# Changing a minibinder against barstar

A tryptophan stands out at this site on barstar, the barnase inhibitor, here from Eubacteriales: its large aromatic ring sits beside a run of acidic side chains.

Target sequence: MHRKLIEKNYIYICKYFEWEEKIKEEIINNSNDVLVVEIECENCKDKQSLMVEIANKLNFPSYFSYNWDSLDECLNDLEWIEFSSLIIVLRDTEYLLANEIYNLGYFYDIISDSLIEWNEGRNCNDYKTLSKIYCVLSTVENLNLLEKELKKCDIQKYI

Starting minibinder, 74 residues: NARLDAIRQFIRKRLDGTYGTLALKMFFRKIQRLPAADMEALIEEIRPLVQPENRPEYERLVREAREIRAAEAQ

Here is the predicted structure of the unmutated complex.
Amino acid sequence: MHRKLIEKNYIYICKYFEWEEKIKEEIINNSNDVLVVEIECENCKDKQSLMVEIANKLNFPSYFSYNWDSLDECLNDLEWIEFSSLIIVLRDTEYLLANEIYNLGYFYDIISDSLIEWNEGRNCNDYKTLSKIYCVLSTVENLNLLEKELKKCDIQKYI
Amino acid sequence: NARLDAIRQFIRKRLDGTYGTLALKMFFRKIQRLPAADMEALIEEIRPLVQPENRPEYERLVREAREIRAAEAQ
Repeated sequence: MHRKLIEKNYIYICKYFEWEEKIKEEIINNSNDVLVVEIECENCKDKQSLMVEIANKLNFPSYFSYNWDSLDECLNDLEWIEFSSLIIVLRDTEYLLANEIYNLGYFYDIISDSLIEWNEGRNCNDYKTLSKIYCVLSTVENLNLLEKELKKCDIQKYI
Repeated sequence: NARLDAIRQFIRKRLDGTYGTLALKMFFRKIQRLPAADMEALIEEIRPLVQPENRPEYERLVREAREIRAAEAQ
């Protein structure tokens, strides 16, 4: 299956089983030095639990303060992780901030902004000169709901 | 200009949030790549829309953006 990244957003969307069974292996087999980190959205139904899950999976340092500003700071730093390409997979986004839906756009804004900063080179340094970050947003069933939420943030996919 | 309009739409939707000044930080990241005239025009367009409590940070971000441009010109 051919998918096209939105040039300014670097986001893929799919059902999780498509990621697991097809897309992950295709990317790994056709690319070198790809790091995959999976965020379990069933553990991310509110802001605090989202912060905990992300910090654990991306190994955020102890200065992380579990708020939006600190999330922005850590996602634009990532010096404690070695990668040439990083893929952050959000598994089953129907659960993401499900108890606090009004925060969902804020989270997507932070992620999409960080993806742009990395892929346009502004976060790179002597050790990460050409580092790229991508995001896979996956669903159990409802891709249409995810697409509606991304459109509210001016994020659109091309598949 | 589709890029300018997209950035304008982004920030106008997010000026009344309770998330502090993070939307402003993202806005200034986005305008760094605009031509200088477009950056300055958008800074002036958005300035009166910024909530009073966030105006000090807005002006700090304006100064920072202008300093970056001045350094690049040298």

All structures and binding outcomes here are computed predictions, and none is measured.

At the start, binder helix 2 rests L22 against target W68, D72 and I110, while its K25, R29, K30 and R33 pair with acidic groups. Helix 1 reaches target D109 and D154, and the connecting loop meets target Y106. Each mutant is compared with the baseline, the best design so far. Changed residues always belong to the binder.

## R3E, Q9R and Y19E

In helix 1, R3 has no lasting contact and Q9 grazes target D154; loop residue Y19 leans on target Y106. The mutant is predicted to bind more tightly and becomes the baseline. R9 forms a salt bridge with D154, E19 lies against target W68 and Y106 despite nearby D69, and binder T18 gains a hydrogen bond to Y106. The new charge pair plausibly helps, though no change is isolated.

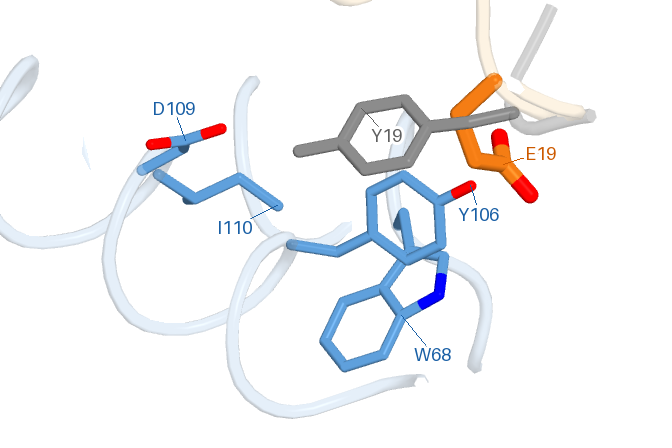
Y19E, with the old side chain gray, the new one orange, and target W68, Y106, D109 and I110 blue. The close-ups each come from a single predicted structure, whose polar contacts are dashed; the text counts only contacts that most of the models share.

## L22F and R33I

In helix 2, L22 nestles against target W68, D72 and I110, while R33 pairs with target E120 near R122. These changes are predicted to be severely damaging. No reliable pose emerges; phenylalanine may crowd the leucine's space, and isoleucine cannot form a salt bridge.

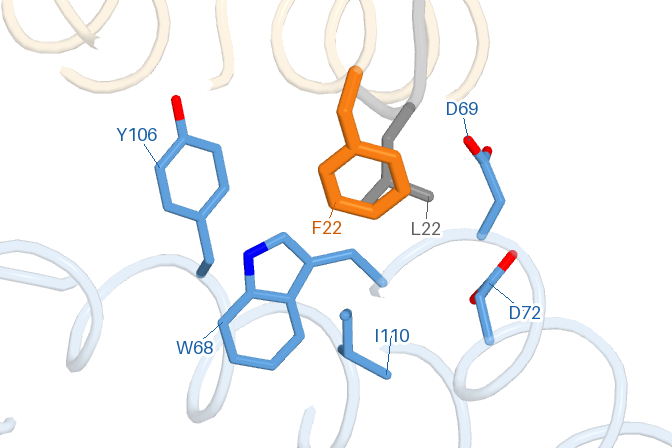
L22F beside target W68, D72, Y106 and I110.

## L22N, R29D and K30G

L22 adjoins target W68, R29 bridges target D72 and D113, and K30 also pairs with D113. Predicted binding is much weaker, with no trustworthy placement. Lost hydrophobic contact, a carboxylate facing acids and a helix-loosening glycine could each contribute.

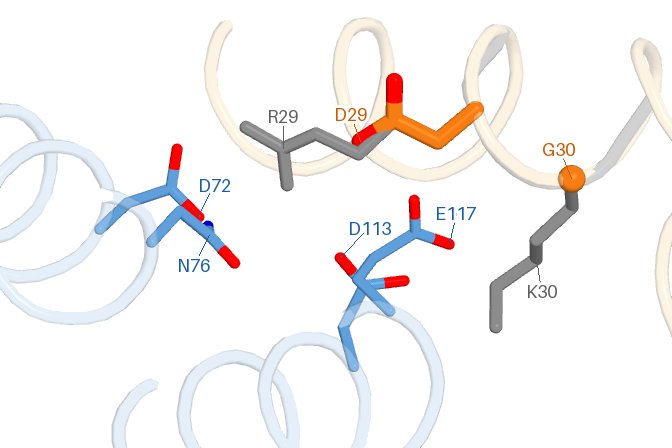
R29D and K30G laid onto the earlier pose, with target D72, N76, D113 and E117.

## A6S and T18P

A6 in helix 1 has no regular partner, and loop residue T18 hydrogen-bonds to target Y106. The pair is predicted to be advantageous and is carried forward. S6 hydrogen-bonds to target D154, while P18 only brushes Y106. Binder L22 additionally reaches target D69, and R33 reaches target D113 and I116. The added hydroxyl or a stiffer loop may outweigh the lost threonine bonds.

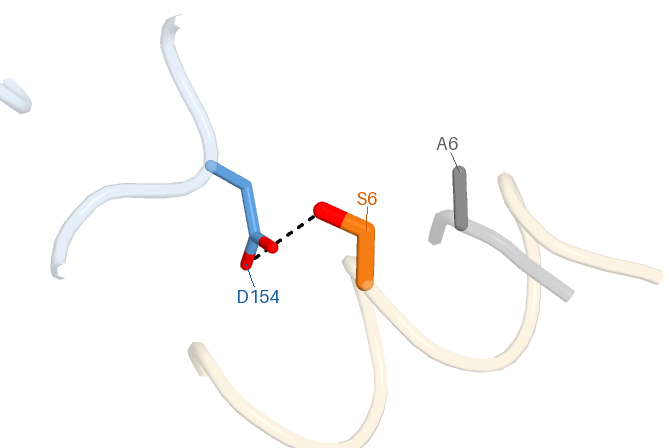
A6S next to target D154.

## K25L and R29W

On helix 2, K25 forms salt bridges with target D69 and D72, and R29 with D72 and D113. This mutant is predicted to bind far more weakly. The binder adopts a different pose, with L25 against target Y12 and Y134, and W29 against I27, I87 and Y134. The lost charges probably help hold the helix on the acidic patch.

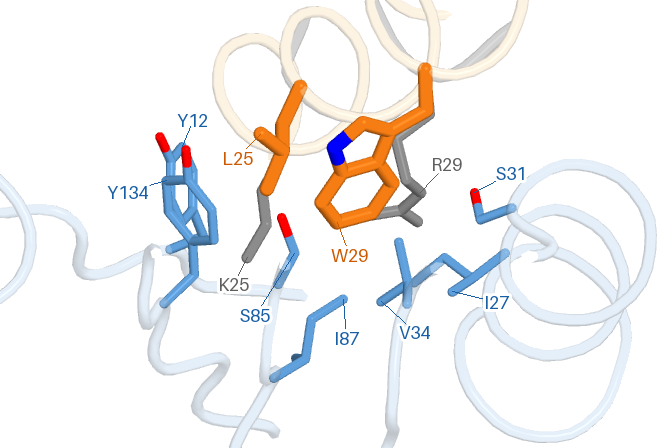
R29W and K25L, with the old binder laid onto the new pose near target Y12, I27, I87 and Y134.

## F10Y and E19N

F10 in helix 1 rests on target D109, and E19 on target W68 and Y106. The changes are predicted to impair binding greatly, leaving the pose uncertain. An extra hydroxyl or a shorter loop side chain might fit poorly, but no contacts are available to settle this.

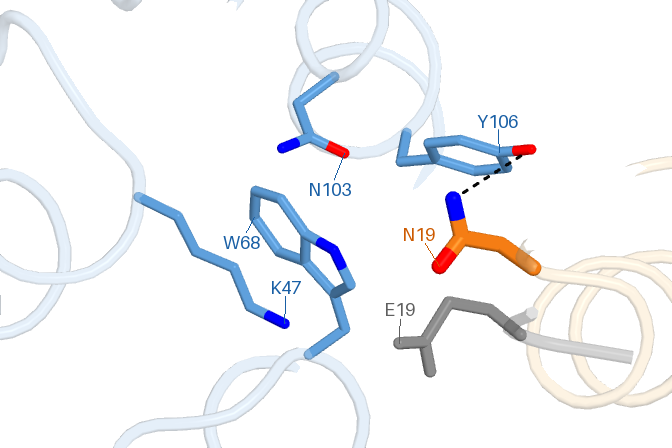
E19N with target K47, W68, N103 and Y106.

## K13I and E19M

K13 in helix 1 skims target K152, while E19 contacts target W68 and Y106. Much weaker binding is predicted. I13 has no lasting partner, M19 trades W68 for target I110, and binder K30 and R33 lose their salt bridges to target D113. Those distant losses may outweigh any added hydrophobic contact.

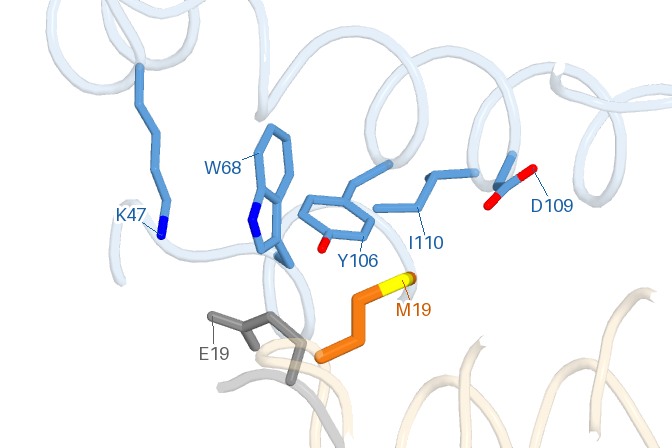
E19M among target W68, Y106, D109 and I110.

## F10M, R29M and K30A

F10 touches target D109, R29 pairs with target D72 and D113, and K30 shares D113. The combination is predicted to be highly damaging and yields no dependable pose. Removing positive charge around D113 is a likely cause, though losing the aromatic ring may matter too.

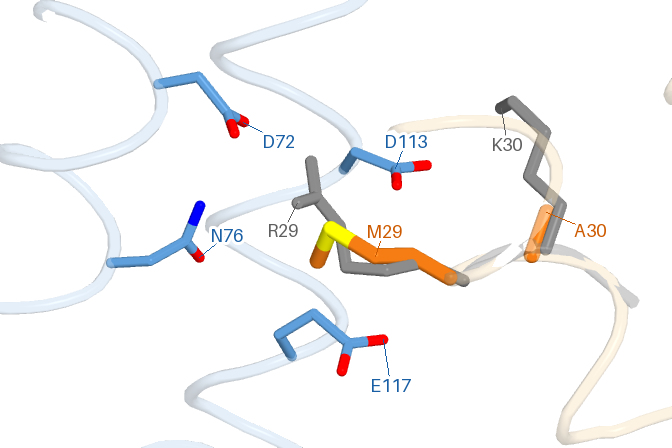
R29M and K30A overlaid on the earlier pose, facing target D72, D113 and E117.

## R9E, L22I and K25R

R9 pairs with target D154, L22 lies against target W68, and K25 spans target D69 and D72. The mutant is predicted to bind much more weakly. E9 now confronts D154 with like charge, and binder S6 loses its hold there. I22 touches target Y106 and I110 but leaves W68, while R25 keeps only D69. Repulsion and altered shape probably both cost.

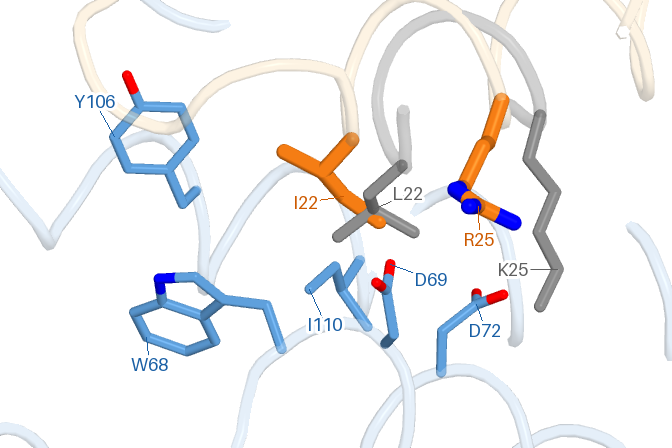
L22I and K25R near target W68, D69, D72, Y106 and I110.

## K30R and R33K

K30 pairs with target D113; R33 bridges target D113 and E117 and leans on I116. Swapping them is predicted to impair binding. R30 retains D113, but K33 loses D113 and I116, keeping E117 while pressing against positively charged target R122. Lysine apparently lacks the reach and broad head group that suit position 33.

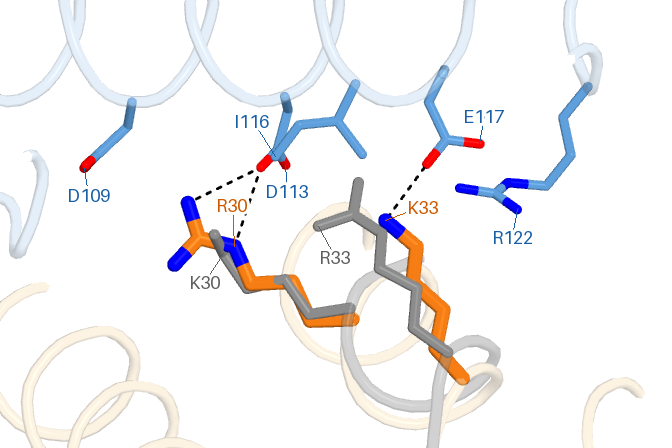
R33K and K30R with target D113, I116, E117 and R122.

## M26I and I68R

M26 in helix 2 contacts target D109, I110 and D113; binder I68 in helix 4 has no persistent target contact. These changes are predicted to improve binding, and both join the baseline. I26 touches only D113, and binder R68 gains no partner, so the contacts do not explain the gain.

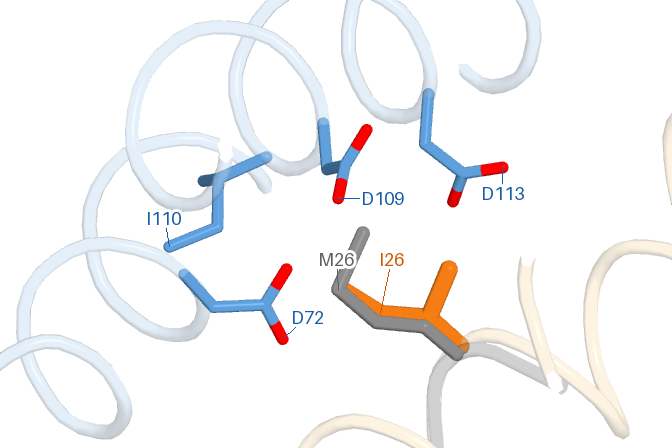
M26I beside target D72, D109, I110 and D113.

## R9V, E19P and I26T

R9 pairs with target D154, E19 meets target W68 and Y106, and I26 rests on target D113. The prediction is far weaker binding, without a settled pose. The missing charge, a constrained loop and a more polar position 26 are all possible causes.

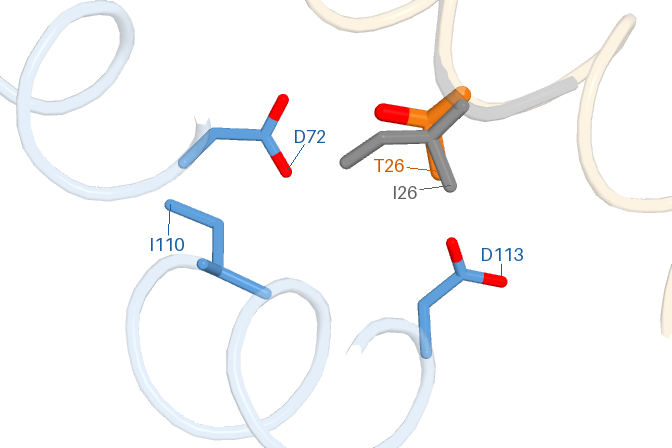
I26T placed on the earlier pose, with target D72, I110 and D113.

## R14E and P18N

R14 in helix 1 forms a salt bridge with target D109, hydrogen-bonds to the target G105 backbone and lies along Y106, which P18 grazes. The changes are predicted to be strongly damaging. The pose shifts, E14 sits near D109, and binder K13 loses its hydrogen bond to the target K152 backbone. Since N18 still grazes Y106, charge reversal seems the likelier cause.

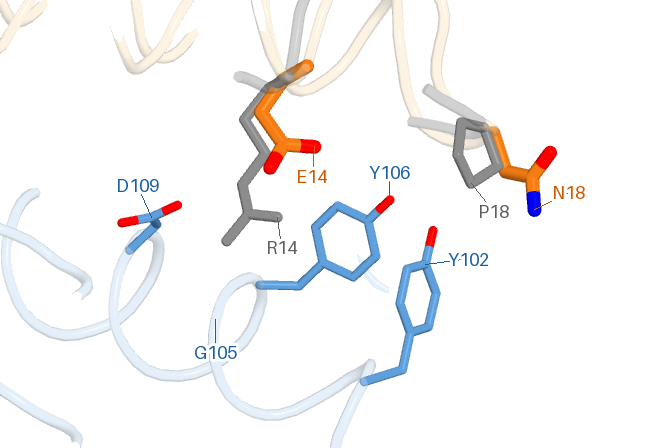
R14E and P18N alongside target Y102, G105, Y106 and D109.

## S6D, R9A and R33K

S6 and R9 hold target D154, while R33 engages target D113, I116 and E117. This set is predicted to weaken binding sharply, and the binder cannot be placed reliably. D6 may repel D154 with no arginine to compensate; R33K also appeared in the unfavorable swap.

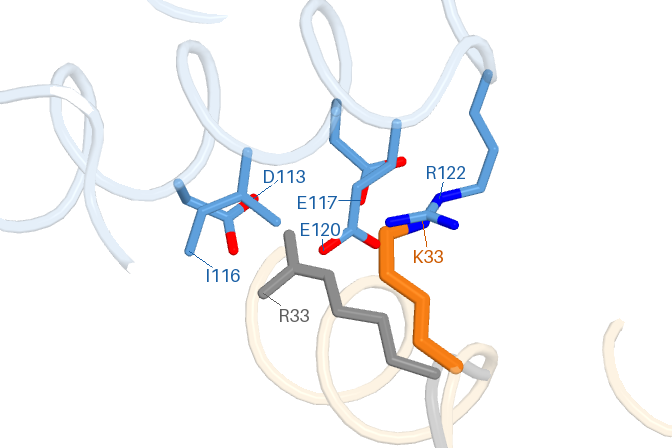
R33K superposed on the earlier pose, near target D113, I116, E117 and R122.

## L22Y, I26L and R33V

Along helix 2, L22 meets target W68 and I110, I26 touches target D113, and R33 pairs with D113 and E117. Binding is predicted to suffer badly, and no clear pose results. As with L22F and R33I, an aromatic at 22 accompanies lost charge at 33, so their effects remain entangled.

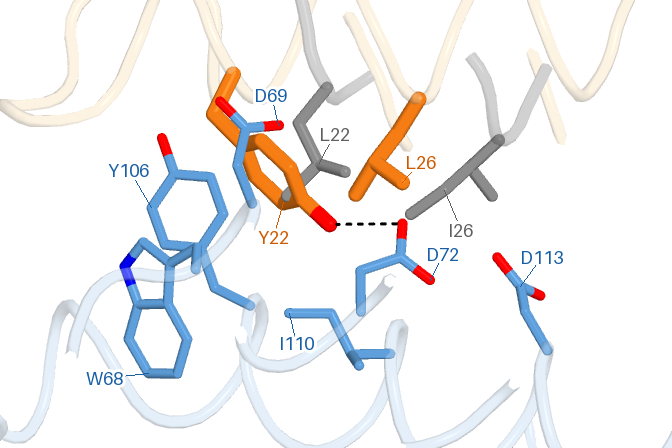
L22Y and I26L amid target W68, D72, I110 and D113.

## R14Y, L22I and K30P

R14 pairs with target D109, L22 contacts target W68, and K30 pairs with target D113. The mutant is predicted to bind far more weakly, with its position unresolved. Neither tyrosine nor proline can keep those salt bridges, and proline probably disrupts helix 2.

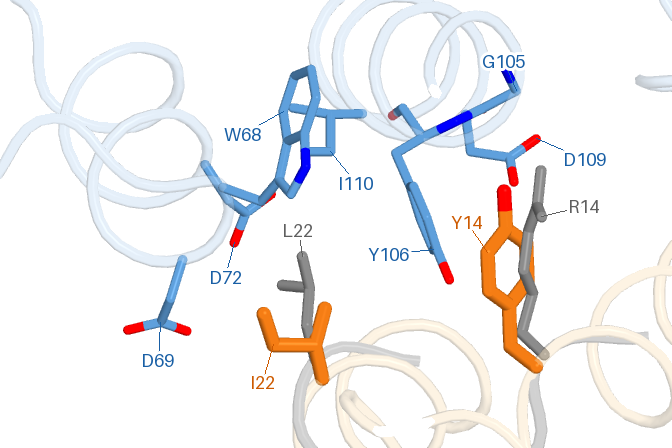
L22I and R14Y laid onto the earlier pose, with target W68, Y106, D109 and I110.

## P18M and K30E

P18 lightly contacts target Y106, and K30 forms a salt bridge with target D113. The pair is predicted to impair binding severely, giving no credible pose. Glutamate would likely repel D113, and losing proline may loosen the loop.

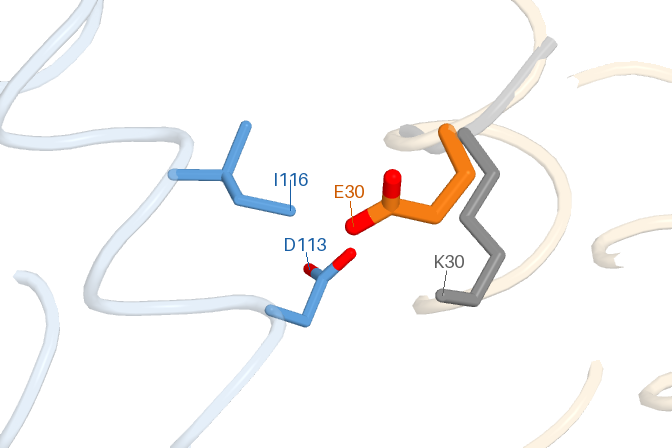
K30E overlaid on the earlier pose, beside target D113 and I116.

## The resulting design

The best design carries R3E, A6S, Q9R, T18P, Y19E, M26I and I68R. It is predicted to bind far more tightly than the start, with a confidently modelled interface.

Final sequence: NAELDSIRRFIRKRLDGPEGTLALKIFFRKIQRLPAADMEALIEEIRPLVQPENRPEYERLVREARERRAAEAQ

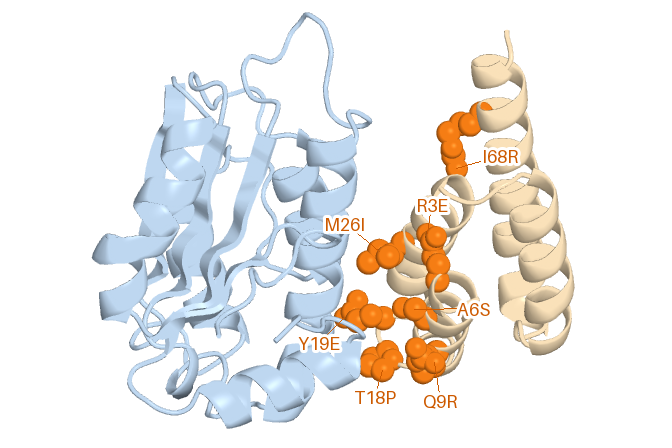
The final complex, with the target pale blue, the binder pale orange and side chains that differ from the start as orange spheres.

## What this target wants

The predictions favor a positively charged helix 2 along the target's acidic surface: binder K25 at target D69 and D72, R29 at D72 and D113, K30 at D113, and arginine at 33 reaching D113, I116 and E117. Among these charges sit aliphatic side chains, leucine at 22 against target W68 and I110, and isoleucine at 26.

On helix 1, they favor arginine at 14 for target D109, with binder F10 alongside, and serine at 6 with arginine at 9 for target D154. The preferred loop has proline at 18 and glutamate at 19, the latter against target W68 and Y106.

Because changes come in groups, individual preferences remain inferences. The predictions argue against acids at binder positions 9, 14, 29 and 30, removing helix 2's positive charges, putting glycine or proline within that helix, and replacing L22 with aromatic, polar or β-branched residues.